# Minibinder mutations against a 2Fe-2S ferredoxin-type protein

The target is a 2Fe-2S ferredoxin-type domain-containing protein from Alphaproteobacteria.

Target sequence: MVWIEFVTPSGDVRRVEASEGESLMQAAVRHQVEGIEAACGGSMSCGTCHAWISEPWSAALPQPEEGERSILDFGVHIRPQSRLTCQIQVSAALDGARIEVPPSQS

Starting binder sequence: PPSSDAEMAAMVAAASDEYIPALDAAERRGDPKGFAMARIEFMIQIYFLIKENGFDLDYVIDQLRRLFRGQSPAQQEFVDELRRKVARVFERHR

Here is the predicted structure of the unmutated complex.
């Protein structure tokens, strides 16, 4: 059982229960977190599951692969901690993680 | 590598046929968010189409300009934006 804290574009904090093995995007969509569009359903073709992963969790994650980095470069509000949440599997290492949703995906 | 120029042109046309209706619909209903999202999805699809098949960027853009000639000024300007952004991403990820 992993607890994830999403900070929405409006500034609301959504603390959700996530299951190990699902992606952060799947947890966000299942709990209807504002601002995670997931237009491609997590197939990594649209970049609309973009979020900022707070430290220290961002540094503990595997580095994004080249395909993810390329897709992020088409996006907006890109920061060093930007990730595609469809590419991040929920694990115990993410318990309590703070995930900030950018003001827009486009 | 691609098998022929005809196959390349067909792939570009297929991608355009997928996304032009979405761009048209967003413009007709006054949906700037939907228009922006369709543009991003299309740019990403074109980027990977070029990358995975080794297509020439300028040739693909020439095909897109032909396919978009009947479209709105906003969609025609988008093809120039697409060229700029796709070129920039290739530059960054050499």
């Amino acid at each position: 059982m992993v607890w994830i804290e999403f900070v929405t574009p409006s500034g609301d904090v959504r603390r959700v229960e996530a299951s190990e093995g699902e992606s952060l995007m799947q947890a966000a969509v299942r709990h209807q977190v504002e601002g995670i569009e997931a237009a491609c359903g997590g197939s990594m073709s649209c970049g609309t599951c973009h979020a900022w992963i707070s430290e220290p969790w961002s540094a503990a994650l595997p580095q994004p692969e080249e395909g993810e980095r390329s897709i992020l470069d088409f996006g907006v509000h890109i920061r060093p901690q930007s990730r595609l949440t469809c590419q991040i599997q929920v694990s115990a290492a993410l318990d309590g993680a703070r995930i900030e949703v950018p003001p827009s995906q486009s | 590598p691609p098998s022929s120029d005809a196959e390349m042109a067909a792939m570009v046309a297929a991608a355009s046929d997928e996304y032009i209706p979405a761009l048209d619909a967003a413009e007709r209903r006054g949906d700037p968010k939907g228009f922006a999202m369709a543009r991003i999805e299309f740019m990403i699809q074109i980027y990977f189409l070029i990358k995975e098949n080794g297509f020439d960027l300028d040739y693909v853009i020439d095909q897109l300009r032909r396919l978009f000639r009947g479209q709105s000024p906003a969609q025609q300007e988008f093809v120039d934006e697409l060229r700029r952004k796709v070129a920039r991403v290739f530059e960054r990820h050499r």

All structures and binding effects here are computed predictions, and none comes from an experiment.

## Step 1: A36->R, F48->L, R88->N

A36->R, F48->L and R88->N probably leave the binder holding the target about as tightly, as modelled. On binder helix 2, R36 hydrogen bonds to target S106, which alanine only grazes, and L48 keeps the contact with target I71 while adding S45. On helix 4, N88 gives up arginine's hydrogen bond to the target D73 backbone. Gains and losses may cancel, and the starting design remains the parent sequence.

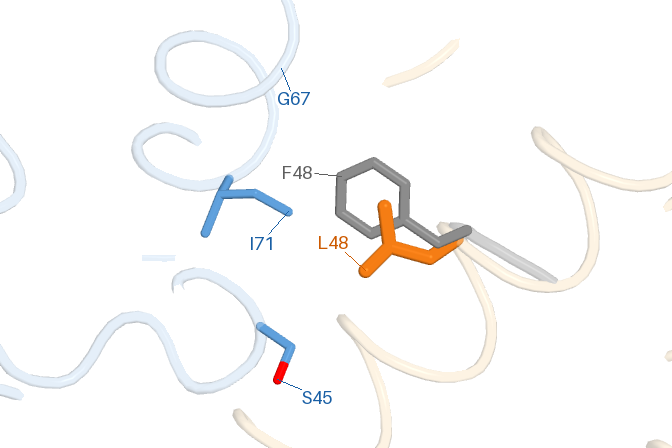
F48->L beside target S45, G67 and I71, with the old side chain gray, the new one orange and target residues blue. Dashes in these pictures mark polar contacts in a single prediction; only those that persist from model to model count as bonds in the text.

## Step 2: V86->A, V89->L

For V86->A with V89->L, the predicted binding verdict is strongly unfavorable. In the parent sequence, both helix 4 valines lie against target F74, and V89 also meets target S70 and D73. The variant has no reliable placement. Alanine may leave a gap beside the target's ring, or leucine may crowd it. Neither is kept.

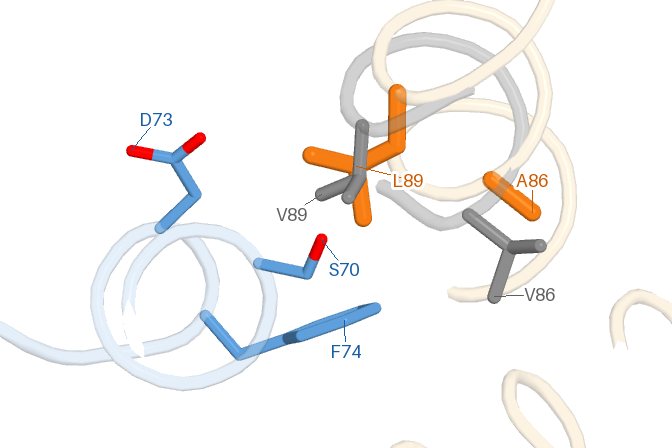
V89->L and V86->A, overlaid on the parent's pose, with target S70, D73 and F74.

## Step 3: K33->R, R88->K

If K33->R and R88->K are made, the binder is expected to bind about equally well. R33 on helix 2 preserves lysine's salt bridge with target E37, while K88 loses the hydrogen bond to the target D73 backbone. As in step 1, that bond appears dispensable. The parent sequence stays the same.

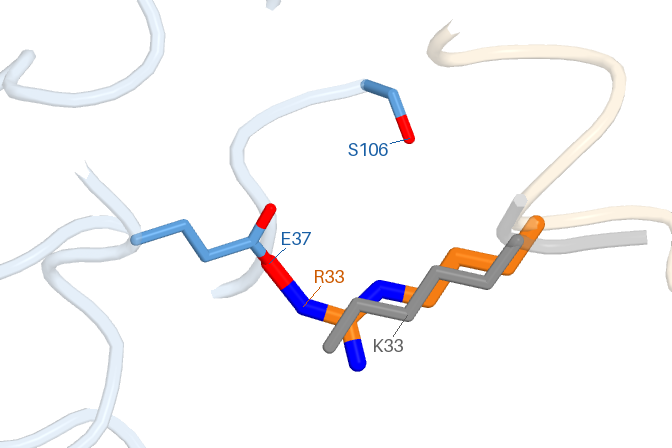
K33->R with target E37 and S106.

## Step 4: F48->Y, K85->R, R92->Q

Against the target, F48->Y, K85->R and R92->Q make for a much worse predicted binder. Beforehand, binder F48 touches target I71, while on helix 4 K85 rests on target F74 and R92 forms a salt bridge with target D73. Neutral glutamine cannot retain that charge pairing, a possible cause, but the variant's pose is too uncertain to tell. The set is dropped.

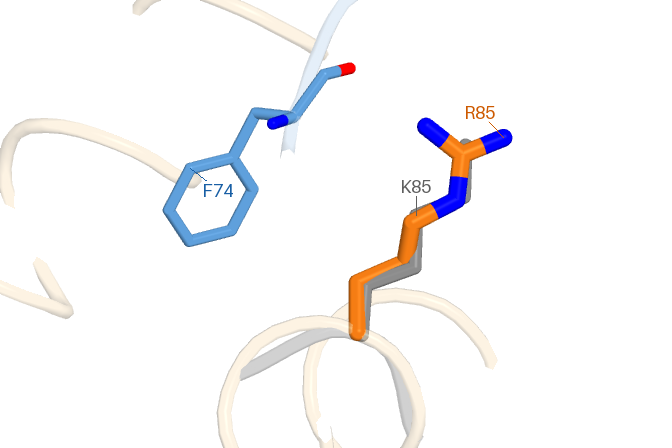
K85->R, overlaid on the parent's pose, beside target F74.

## Step 5: E41->Q, I44->V, Y47->I

Introducing E41->Q, I44->V and Y47->I into helix 2 sharply lowers predicted affinity. In the parent sequence, E41 touches target C46, I44 nestles among target S45, C46, I71 and F74, and Y47 hydrogen bonds to target S70 while leaning on F74. No dependable complex emerges. The smaller side chains plausibly underfill this largely hydrophobic patch, and isoleucine offers no hydroxyl. The parent sequence stands.

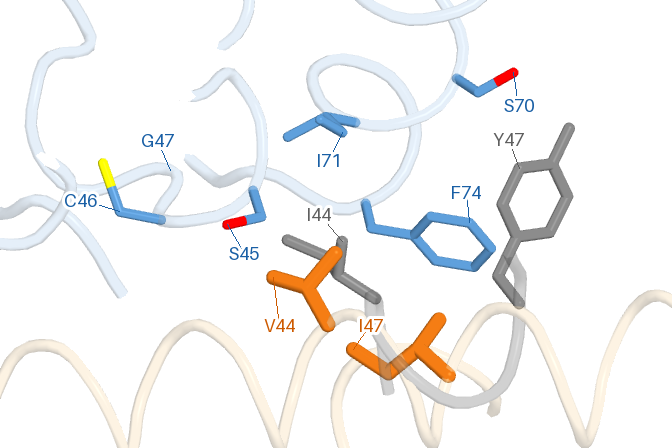
I44->V and Y47->I with target S45, C46, S70, I71 and F74.

## Step 6: M37->R, I40->K

M37->R and I40->K probably leave the binder gripping the target more tightly, by prediction. On helix 2, R37 trades methionine's packing against target T48 and Q105 for a salt bridge with target E37. Binder K40 retains isoleucine's contact with target S106, lies against target G47, and hydrogen bonds to the backbones of G47 and Q105. Long, positive side chains seem to suit this area's carboxylate and backbone carbonyls, although neither mutation is tested alone. Both enter the parent sequence.

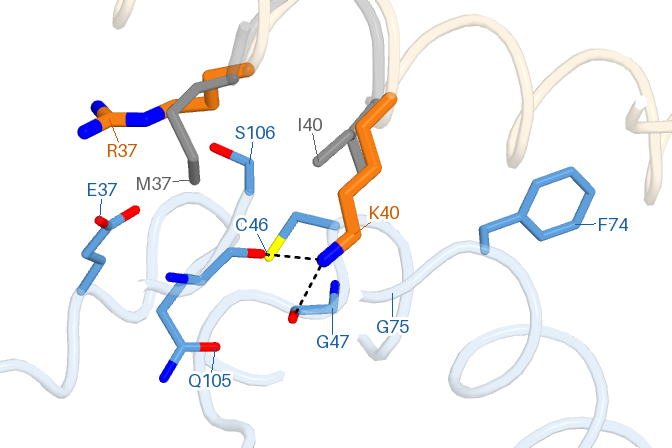
I40->K and M37->R with target E37, G47, Q105 and S106.

## Step 7: Y47->F, V89->M

For Y47->F with V89->M, the computed binding verdict is strongly unfavorable. Both original binder residues contact target S70 and F74, and the variant cannot be placed with confidence. Phenylalanine keeps the ring but lacks the hydroxyl that bonds to target S70, while methionine may be too long for valine's space. Either could account for the loss, and both are discarded.

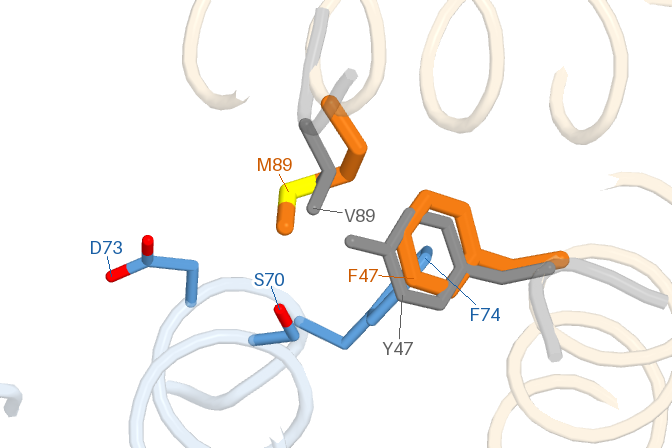
V89->M and Y47->F with target S70, D73 and F74.

## Step 8: K40->L, Y47->V, V86->I

If K40->L, Y47->V and V86->I are made, the binder is predicted to bind far worse. Leucine cannot supply lysine's hydrogen bonds to the target G47 and Q105 backbones, valine lacks tyrosine's reach toward target S70, and isoleucine adds bulk beside target F74. Without a trustworthy pose, these remain inferred causes. The parent sequence is unchanged.

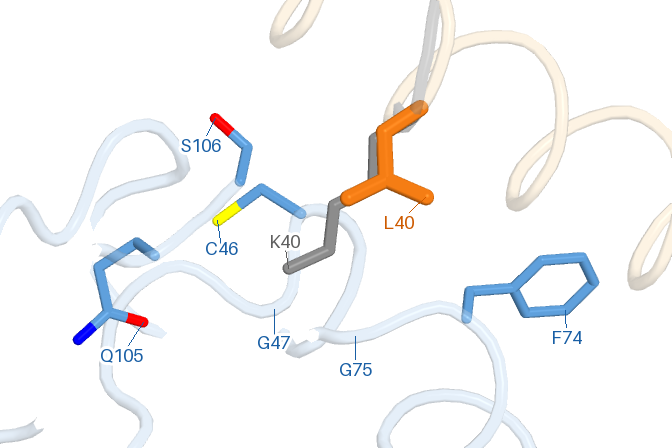
K40->L, overlaid on the parent's pose, with target G47, F74, Q105 and S106.

## Step 9: E41->N, F48->Y

Against the target, E41->N and F48->Y make for an essentially unchanged binder in the prediction. The shorter N41 only brushes target C46. Binder Y48 keeps target I71, adds S45 and hydrogen bonds to the target M44 backbone, yet the pair brings no net benefit and is not carried forward. Tyrosine's acceptance here suggests that the loss in step 4 owes more to K85->R or R92->Q.

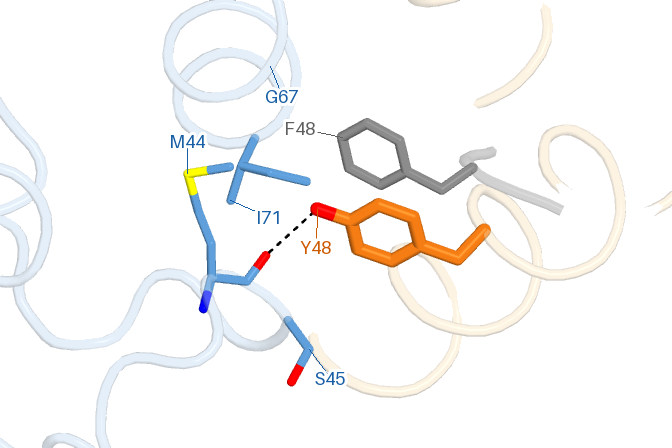
F48->Y with target M44, S45, G67 and I71.

## Step 10: E41->S, I44->Q, H93->T

Introducing E41->S, I44->Q and H93->T greatly reduces computed affinity. In the parent sequence, H93 on helix 4 touches target R69 and S70 and hydrogen bonds to D73, contacts that threonine may be too short to make. Glutamine brings a polar amide to where binder I44 meets target C46, I71 and F74, and serine may fall short of C46. The binding geometry is unresolved, and the set is dropped.

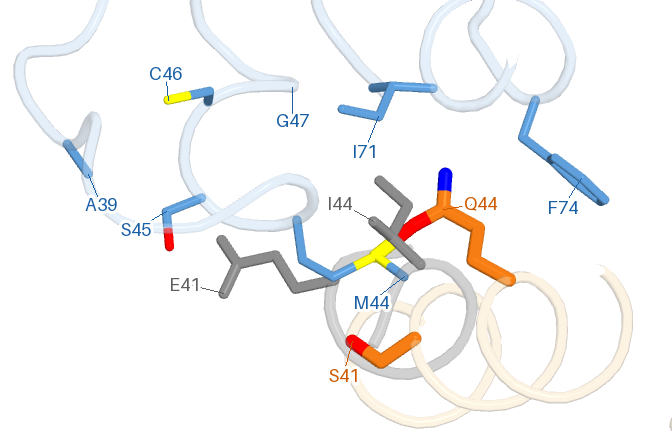
I44->Q and E41->S with target S45, C46, I71 and F74.

## Step 11: R37->E, I44->S

R37->E and I44->S probably leave the binder holding the target far less tightly, as modelled. The charge reversal replaces the salt bridge to target E37 with likely repulsion, while serine removes most of the hydrophobic bulk facing target C46, I71 and F74. Either may explain why no credible pose appears. Neither is retained.

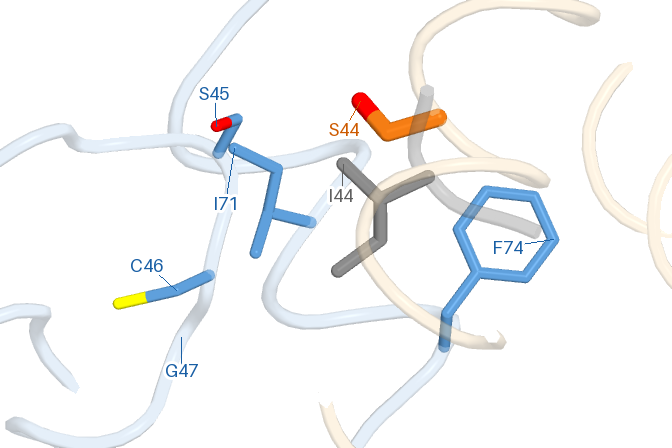
I44->S with target S45, C46, G47, I71 and F74.

## Step 12: K40->Y, I44->M

For K40->Y with I44->M, the predicted binding verdict is heavily unfavorable. Tyrosine puts a bulky ring where lysine bonds to the target G47 and Q105 backbones. Methionine stays hydrophobic but lacks isoleucine's branched shape, which may matter against target I71 and F74. The variant's placement is uncertain and the effects cannot be separated. The parent sequence stands.

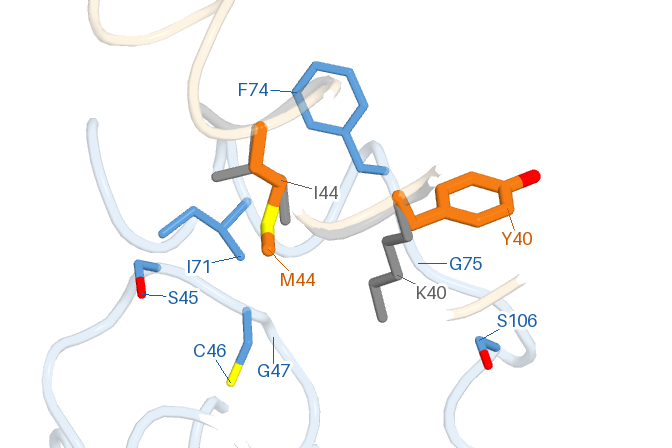
K40->Y and I44->M, overlaid on the parent's pose, with target C46, G47, I71, F74 and S106.

## Step 13: A22->K, Q45->N, F68->M, A74->R

If A22->K, Q45->N, F68->M and A74->R are made, the binder is expected to bind better. These positions lie on binder helices 1, 2, 3 and 4, respectively, and none holds a consistent contact with the target before or after this step. The contacts therefore do not explain the gain. All four mutations join the parent sequence.

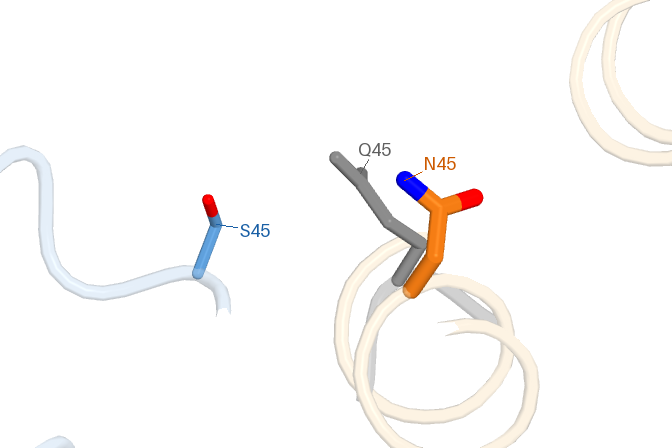
Q45->N near target S45.

## Step 14: I44->F, Y47->F, H93->M

Against the target, I44->F, Y47->F and H93->M make for a far poorer predicted binder. The mutations remove the groups through which binder Y47 and H93 hydrogen bond to target S70 and D73, and a ring may overfill isoleucine's site beside target C46, I71 and F74. No reliable pose is available to check this, and the set is discarded.

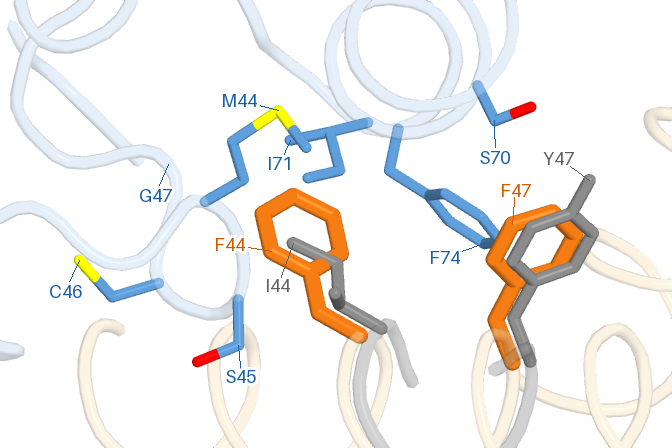
I44->F and Y47->F with target S45, C46, S70, I71 and F74.

## Step 15: R37->H, Y47->S, F48->I, H93->T

Introducing R37->H, Y47->S, F48->I and H93->T steeply lowers predicted affinity. Histidine, shorter and mostly neutral, is unlikely to sustain arginine's salt bridge with target E37. The other mutations strip away binder rings that cover target R69, S70, I71 and F74. Several losses may add up, though the variant's own contacts are undetermined. None of the mutations is kept.

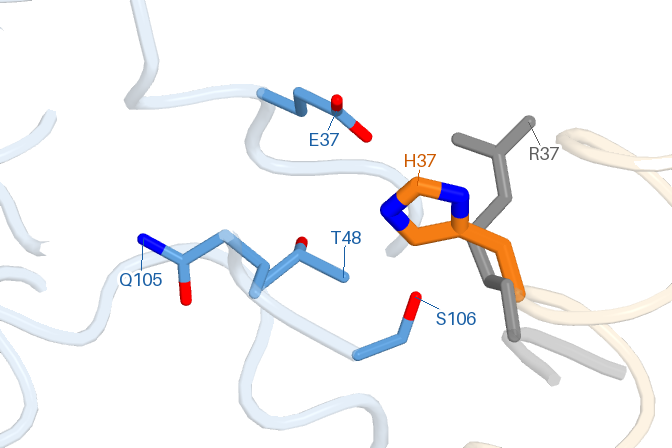
R37->H with target E37, T48, Q105 and S106.

## Step 16: P1->G, D5->E

P1->G and D5->E probably leave the binder attached more tightly, according to the prediction. Position 1 is in the binder's N-terminal loop and position 5 is on helix 1, and neither steadily touches the target in either form. Elsewhere, binder R37 gains packing against target T48, but the contacts show no clear link to the mutations. Both pass into the parent sequence.

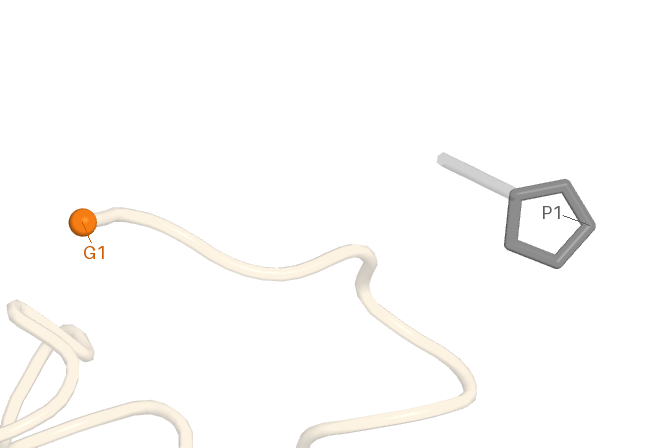
P1->G, with the old binder overlaid on the new pose and no target residue near enough to draw.

## Step 17: Y19->L, M43->A, Q63->E

For Y19->L, M43->A and Q63->E, the predicted binding verdict is favorable. On helix 2, A43 still touches target F74 despite being much smaller than methionine. Binder positions 19 and 63, on helices 1 and 3, make no lasting target contact before or after. Binder K51 gains a salt bridge with target E66, while binder E41 loses its contact with target C46. A small resettling of helix 2 could explain this, but no single mutation can be credited. All three are kept.

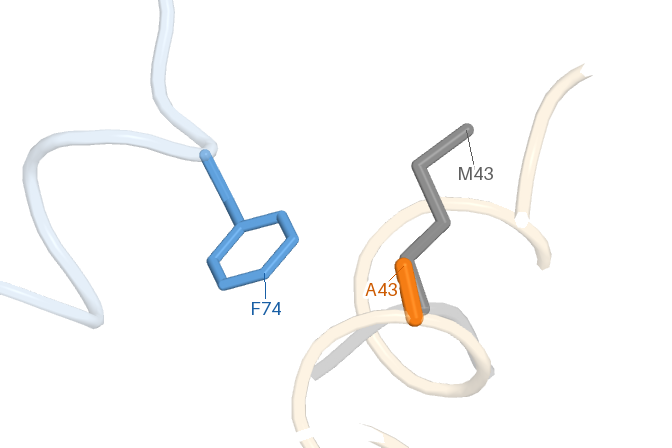
M43->A beside target F74.

## The resulting design

The best design is the one from step 17, predicted to bind far better than the start. It carries P1->G, D5->E, Y19->L, A22->K, M37->R, I40->K, M43->A, Q45->N, Q63->E, F68->M and A74->R.

Final binder sequence: GPSSEAEMAAMVAAASDELIPKLDAAERRGDPKGFARARKEFAINIYFLIKENGFDLDYVIDELRRLMRGQSPRQQEFVDELRRKVARVFERHR

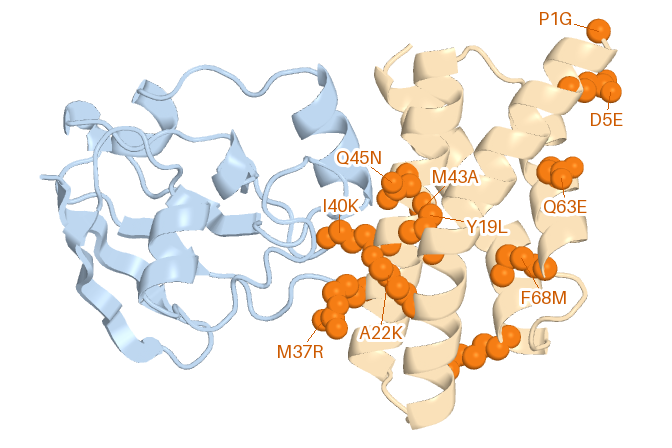
The whole final complex, with the target pale blue, the binder pale orange and side chains that differ from the start as orange spheres.

## What this target wants from a binder

The predictions favor a close hydrophobic fit around target F74, supplied by binder A43, I44, Y47, V86 and V89 and flanked by K40 and K85. The safest choices are isoleucine at 44, valines at 86 and 89, and tyrosine at 47, whose hydroxyl also reaches target S70. Every variant that alters one of these four fares far worse, even with conservative replacements, although each carries more than one mutation.

Around that core, the predictions favor positive or hydrogen-bonding side chains. Binder R37, K51 and R92 pair with target E37, E66 and D73, respectively. Binder K40 bonds to the target backbone at G47 and Q105, and binder H93 to target D73. In the final complex, binder N45 also bonds to the target S45 backbone. Binder position 48 appears to accept phenylalanine, leucine or tyrosine against target I71, and positions 33, 41 and 88 show some latitude.

The changes to avoid, by these predictions, are resizing the core at binder positions 44, 47, 86 and 89, making 44 polar, removing the positive charge at 37, 40 or 92, and giving up the hydrogen bonds of Y47 and H93. Positions without steady target contacts are worth varying, since they yield predicted gains that the interface alone does not explain.